# Tuning a minibinder against the flagellar chaperone FliS

The target is FliS from Spirochaetota, a secretion chaperone for flagellin, and the binder is a helical protein of 75 residues. Nothing here is measured in a lab: both the structures and the effect of each replacement are computed predictions.

Target sequence: MSLARKSTASVEQYKSNEISTVSQGRLIVMLYEGAIRFLNVAIENNTPRKYDVVNNNILKAQEIVTELMLALNMENGGEVANNLLGIYVYIKKRLLEANMKKDSEILSEIIKYLEDLKLAWEEIEKKEKTSSVVPMPSAGSQRTGLSLQG

Starting binder: SSSSLSEYFPEGDRPLFVAYEFAVAAVEEGLSDEEVEEAMREFLEALRDFTPEQKRRAARLIRIFVDIFRQEAAQ

The binder lays its fourth helix along the target. Its Ile64, Phe65 and Ile68 cover a patch that includes target Leu31, Phe38 and Ile64, while its Arg57 and Arg60 form salt bridges with target Glu67. From the binder's second helix, Leu16, Phe17 and Tyr20 surround target Leu27. Nearer its N-terminus, Leu5, Tyr8 and Phe9 gather around target Trp121.

Each step modifies the baseline, meaning the best design so far. Residues belong to the binder unless marked as the target's.

## I68F

Ile68, in helix 4, rests against target Leu31, Gly34, Phe38 and Ile64. When you put I68F into the binder, predicted affinity for the target falls sharply. The ring lies against target Met30, Glu33, Gly34 and Arg37, suggesting that it is too bulky for the isoleucine's niche.

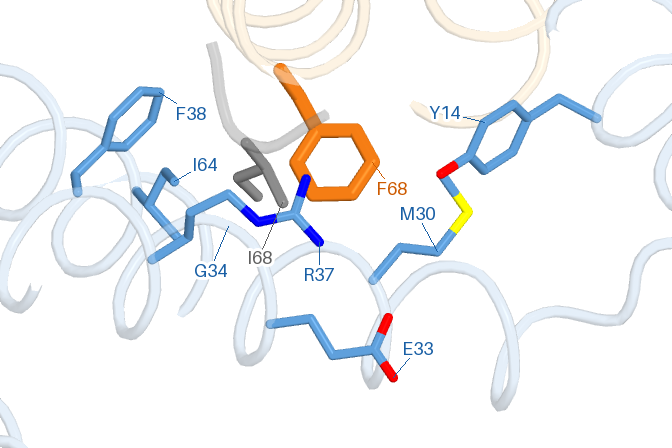
I68F near target Met30, Gly34 and Phe38, with the old side chain gray, the new one orange and target residues blue. The close-ups each come from a single predicted structure, whose polar contacts are dashed; the text follows the consensus of the predictions, so the two can differ.

## P10R and E21Q

Pro10, in the first loop, grazes target Gln24, while Glu21 in helix 2 has no steady partner. If you make P10R and E21Q in this binder, predicted binding goes up. The backbone of Arg10 hydrogen-bonds to target Gln24 and Ala71, and the residue meets target Asn73. Gln21 only brushes target Ser20.

Unlike proline, arginine has a backbone NH to donate, which may help the loop dock, although this step cannot separate the replacements. Both enter the baseline.

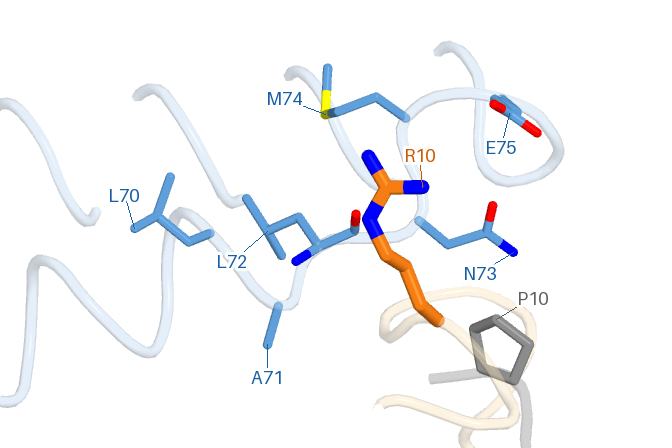
P10R beside target Leu70, Ala71 and Asn73.

## F22K

Phe22, in helix 2, makes no consistent target contact. Computed affinity following F22K turns out much lower. Lys22 reaches target Ile19, but the binder shifts and loses hydrogen bonds to target Asn73 and Glu128. The ring may have been supporting the binder's own fold.

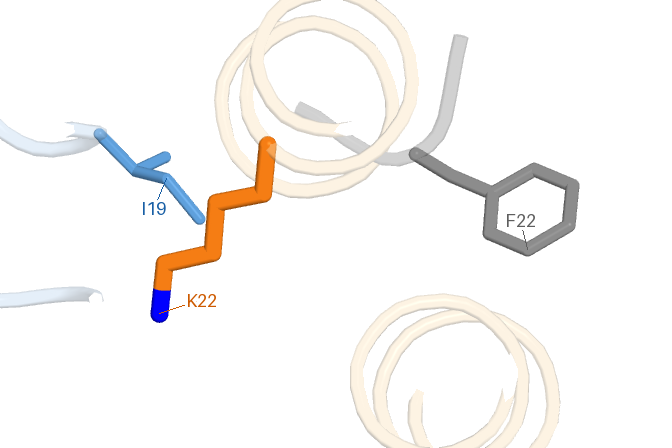
F22K near target Ile19, with the old binder laid onto the new pose.

## V24L

Val24, also in helix 2, lacks a regular partner on the target. The V24L variant's modelled engagement likely remains steady. Leucine finds no partner either, consistent with a conservative change outside the interface. The baseline keeps valine.

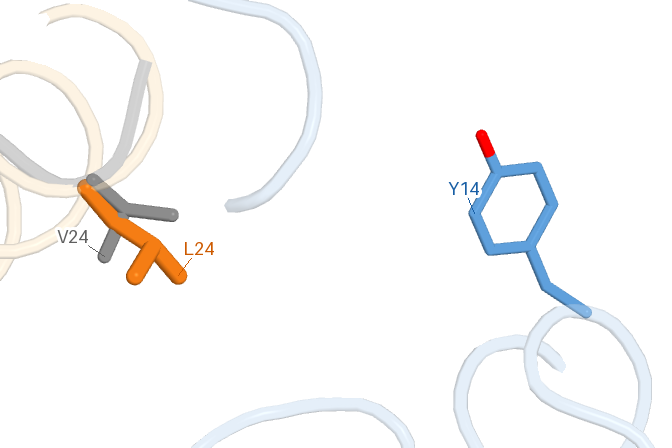
V24L with target Tyr14.

## F17S and Y20L

Phe17 lies across target Val22, Ser23, Gln24 and Leu27, and Tyr20 touches target Val22, Leu27 and Met30. When you put F17S and Y20L into the binder, expected affinity drops steeply. Ser17 merely skims target Ile19, and Leu20 meets target Tyr14, Ile19 and Leu27. Losing both rings probably uncovers hydrophobic surface, though each one's share is unknown.

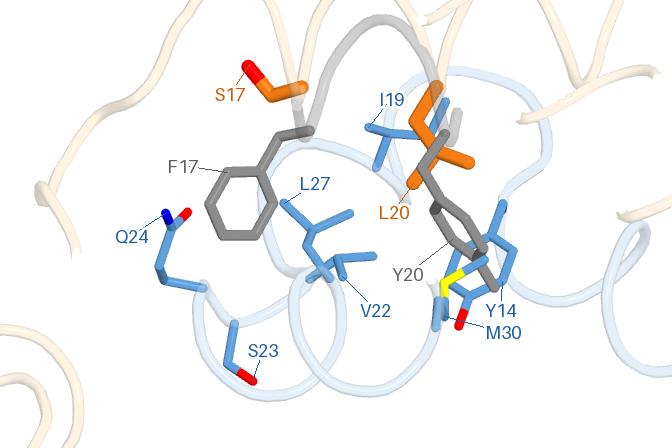
F17S and Y20L among target Ile19, Val22, Leu27 and Met30.

## Q71E

Gln71, late in helix 4, leans on target Arg37 and Phe38. If you make Q71E, binding is predicted to rise. Glu71 keeps the same neighbours, so the contacts alone do not explain the gain. A negative charge plausibly suits the nearby arginine, even though no salt bridge appears. Q71E joins the baseline.

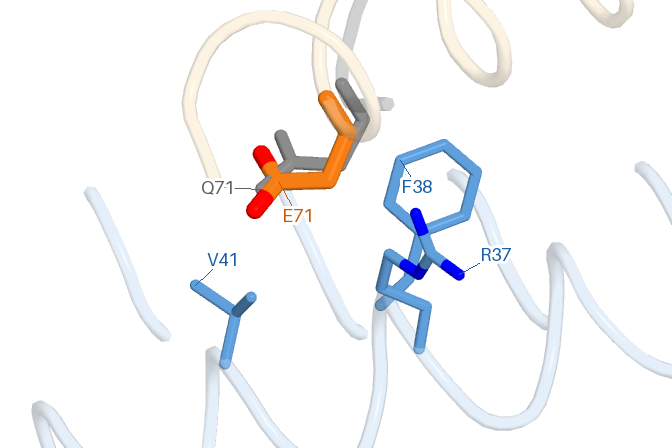
Q71E beside target Arg37, Phe38 and Val41.

## F43L

Phe43, in helix 3, makes only glancing contact with target Val11. Predicted affinity following F43L turns out lower. Leu43 has no steady target contact. With so little interface lost, the cost may come from looser packing within the binder.

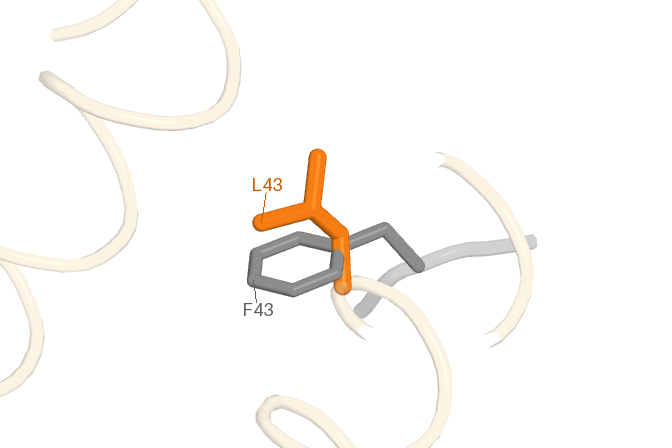
F43L, with the old binder laid onto the new pose and no target residue close enough to draw.

## Y20F and Q21D

In the current baseline, Tyr20 hydrogen-bonds to target Tyr14 and touches target Glu18, Leu27 and Met30, while Gln21 rests on target Lys15. With Y20F and Q21D, modelled engagement likely fades. Phe20 retains target Leu27 and Met30 but has no hydroxyl for the hydrogen bond, and Asp21 makes only faint contacts. Either change could be responsible.

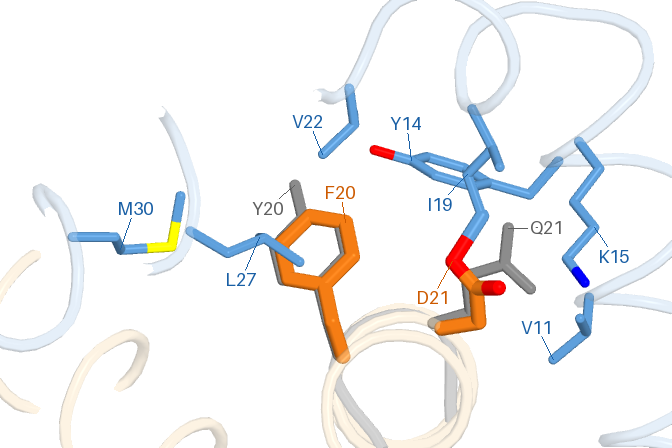
Y20F and Q21D near target Tyr14, Lys15, Leu27 and Met30.

## G12K

Gly12, in the first loop, brushes target Gln24. When you put G12K into the binder, predicted affinity holds. Lysine touches the same residue just as lightly, so its side chain probably faces solvent. Glycine stays in the baseline.

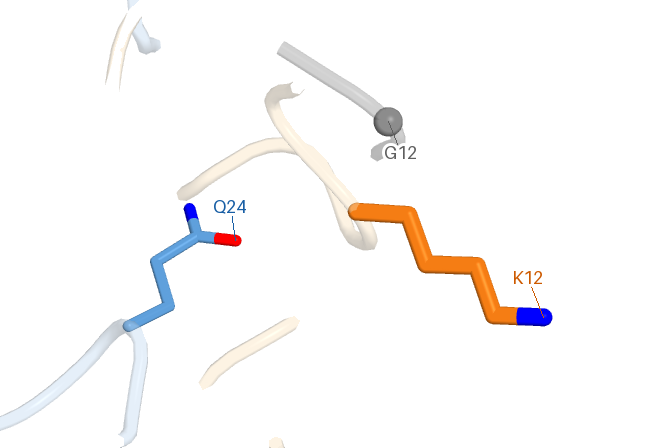
G12K beside target Gln24.

## I64W

Binder Ile64 sits against target Glu63, Ile64 and Glu67. If you make I64W, computed binding goes down markedly. Tryptophan keeps those partners and adds target Phe38, but Glu71 loses that same ring and Asp67 parts from target Lys60. The large indole seems to crowd the rest of helix 4 out of position.

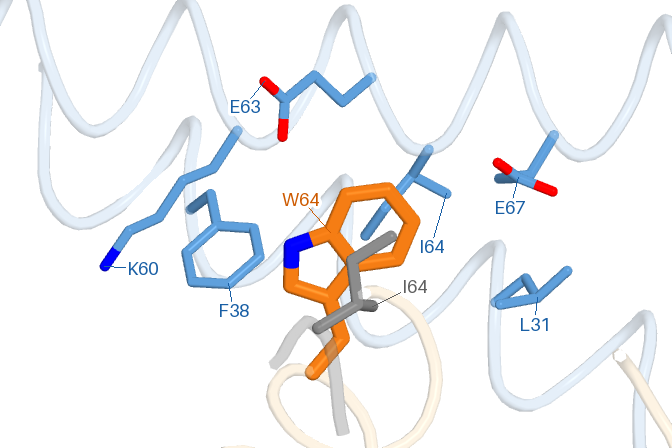
I64W among target Phe38, Lys60, Glu63, Ile64 and Glu67.

## L16M and F17L

Leu16 and Phe17 both contact target Leu27, and Phe17 also covers target Ser23 and Gln24. Expected affinity following L16M and F17L turns out far lower. Met16 extends to target Ile28 and Leu31, whereas Leu17 hardly reaches target Val22 and Leu27. Both variants lacking Phe17 fare badly, which points to its ring, although neither isolates it.

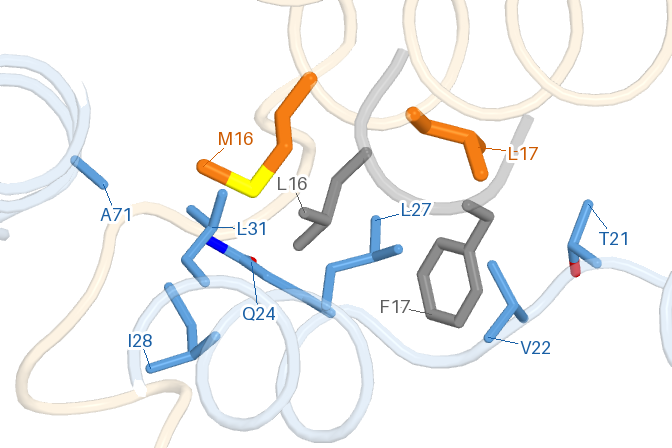
L16M and F17L around target Gln24, Leu27, Ile28 and Leu31.

## D13N and Q75D

Loop residue Asp13 lightly touches target Gln24 and Ala71, and the C-terminal Gln75 grazes target Arg37. With D13N and Q75D, predicted engagement likely weakens. Asn13 gains a hydrogen bond to target Gln24 and Asp75 a salt bridge to target Arg37, while Glu71 loses target Phe38. These mostly favorable-looking contacts do not readily explain the decline.

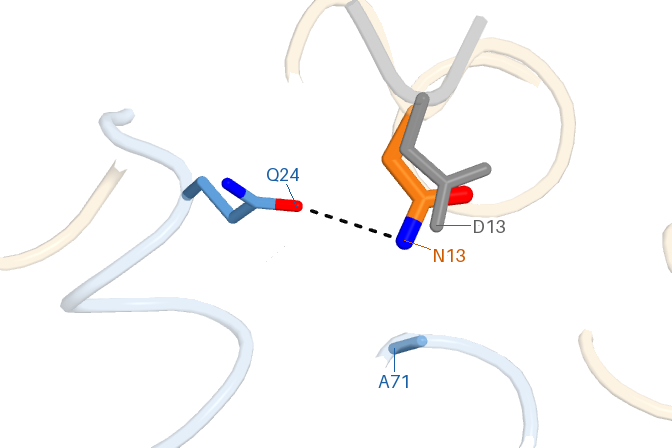
D13N near target Gln24 and Ala71.

## L5A

Leu5, in helix 1, nestles against target Gly25 and Trp121. When you put L5A into the binder, modelled affinity falls. Alanine scarcely reaches either residue, and the pose shifts. A methyl group appears too short to anchor this end of the binder.

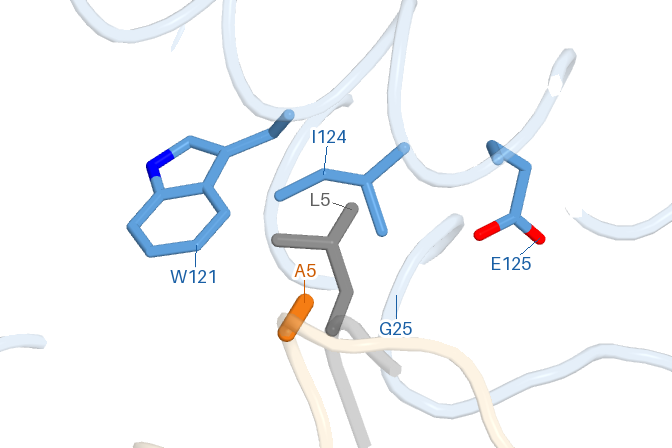
L5A beside target Gly25, Trp121 and Ile124.

## Q21E

This step returns Gln21, which contacts target Lys15, to the starting glutamate. If you make Q21E, predicted binding stays put. Glu21 only skims target Ser10 and Val22. This indifference suggests that P10R supplied the gain in the earlier pair. The baseline retains Gln21.

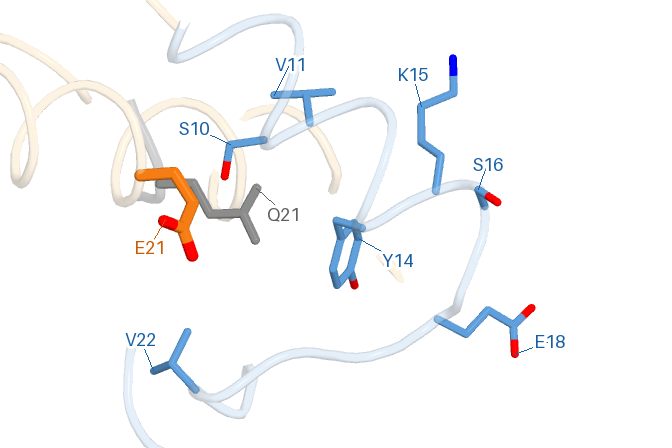
Q21E near target Ser10, Lys15 and Val22.

## Q21L and E72Q

Gln21 lies against target Lys15, and Glu72 in helix 4 against target Arg37. Computed affinity following Q21L and E72Q turns out lower. The pose shifts, Leu21 meets target Ile19, and Gln72 loses steady contact. Removing an acid near the target's arginine may be the cost, but the leucine could also contribute.

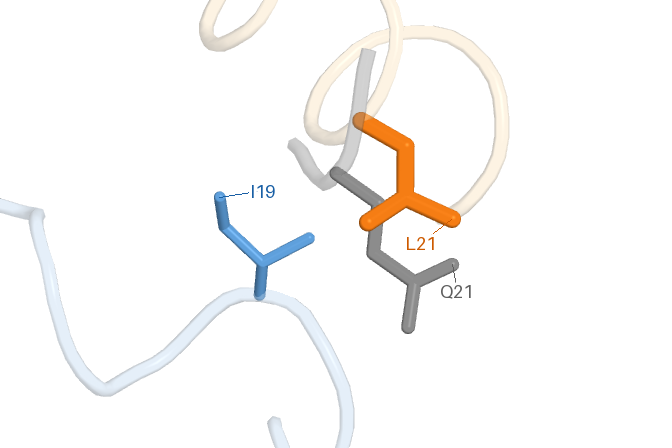
Q21L near target Ile19, with the old binder laid onto the new pose.

## L5G and E29D

Leu5 contacts target Gly25 and Trp121, while Glu29 in helix 2 just reaches target Lys6. With L5G and E29D, modelled engagement likely fades a great deal. Gly5 keeps only slight contact with target Trp121 and Ile124, Asp29 has no steady partner, and the binder moves. Given the alanine result, losing the leucine side chain is the likelier cause, and glycine may also loosen helix 1.

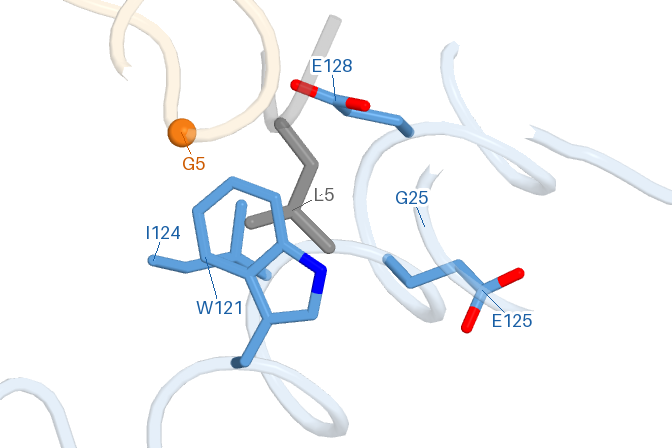
L5G beside target Gly25, Trp121 and Ile124.

## L61R

Leu61, in helix 4, presses against target Glu67. When you put L61R into the binder, predicted affinity falls steeply. Arg61 forms a salt bridge with that glutamate, but Arg57 loses its own. The new arginine probably competes for a charge that is already paired, while giving up hydrophobic packing.

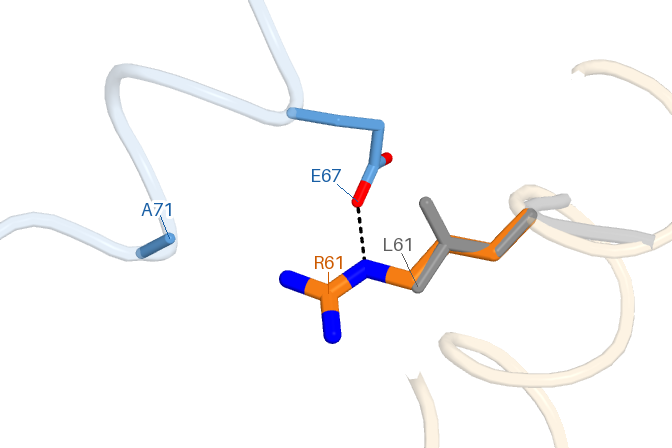
L61R beside target Glu67 and Ala71.

## The final design

The best design carries P10R, E21Q and Q71E. It is predicted to bind far better than the start, and its interface is modelled with confidence.

Final binder: SSSSLSEYFREGDRPLFVAYQFAVAAVEEGLSDEEVEEAMREFLEALRDFTPEQKRRAARLIRIFVDIFREEAAQ

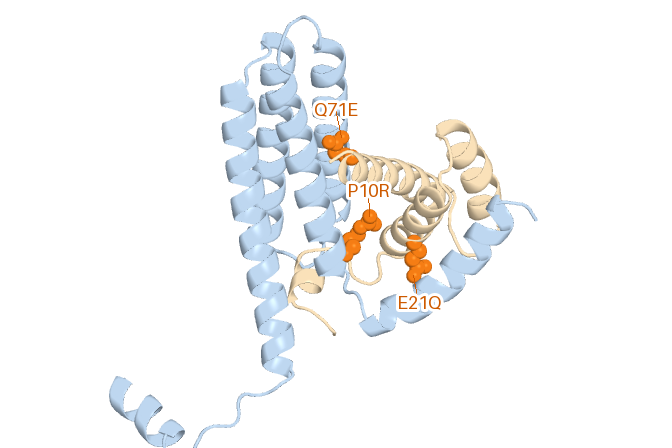
The final complex, with the target pale blue, the binder pale orange and the side chains that differ from the start as orange spheres.

## What FliS wants from a binder

The predictions favor medium-sized aliphatic side chains along helix 4, namely Leu61, Ile64 and Ile68. They also favor a full-length leucine at position 5 against target Trp121. Paired replacements suggest keeping the aromatic Phe17 and Tyr20 over target Leu27.

Around this hydrophobic centre, the predictions prefer arginine to proline at position 10, where the backbone can hydrogen-bond to the target, and glutamate at position 71 beside target Arg37. Arg57 and Arg60 already pair with target Glu67. Positions 12 and 24 tolerate the replacements tried, and position 21 accepts glutamine or glutamate.

The changes to avoid, on these predictions, are large rings at positions 64 and 68, another arginine at 61 and a tiny residue at 5. Phe22 and Phe43 are also best kept, even though they make little contact with the target.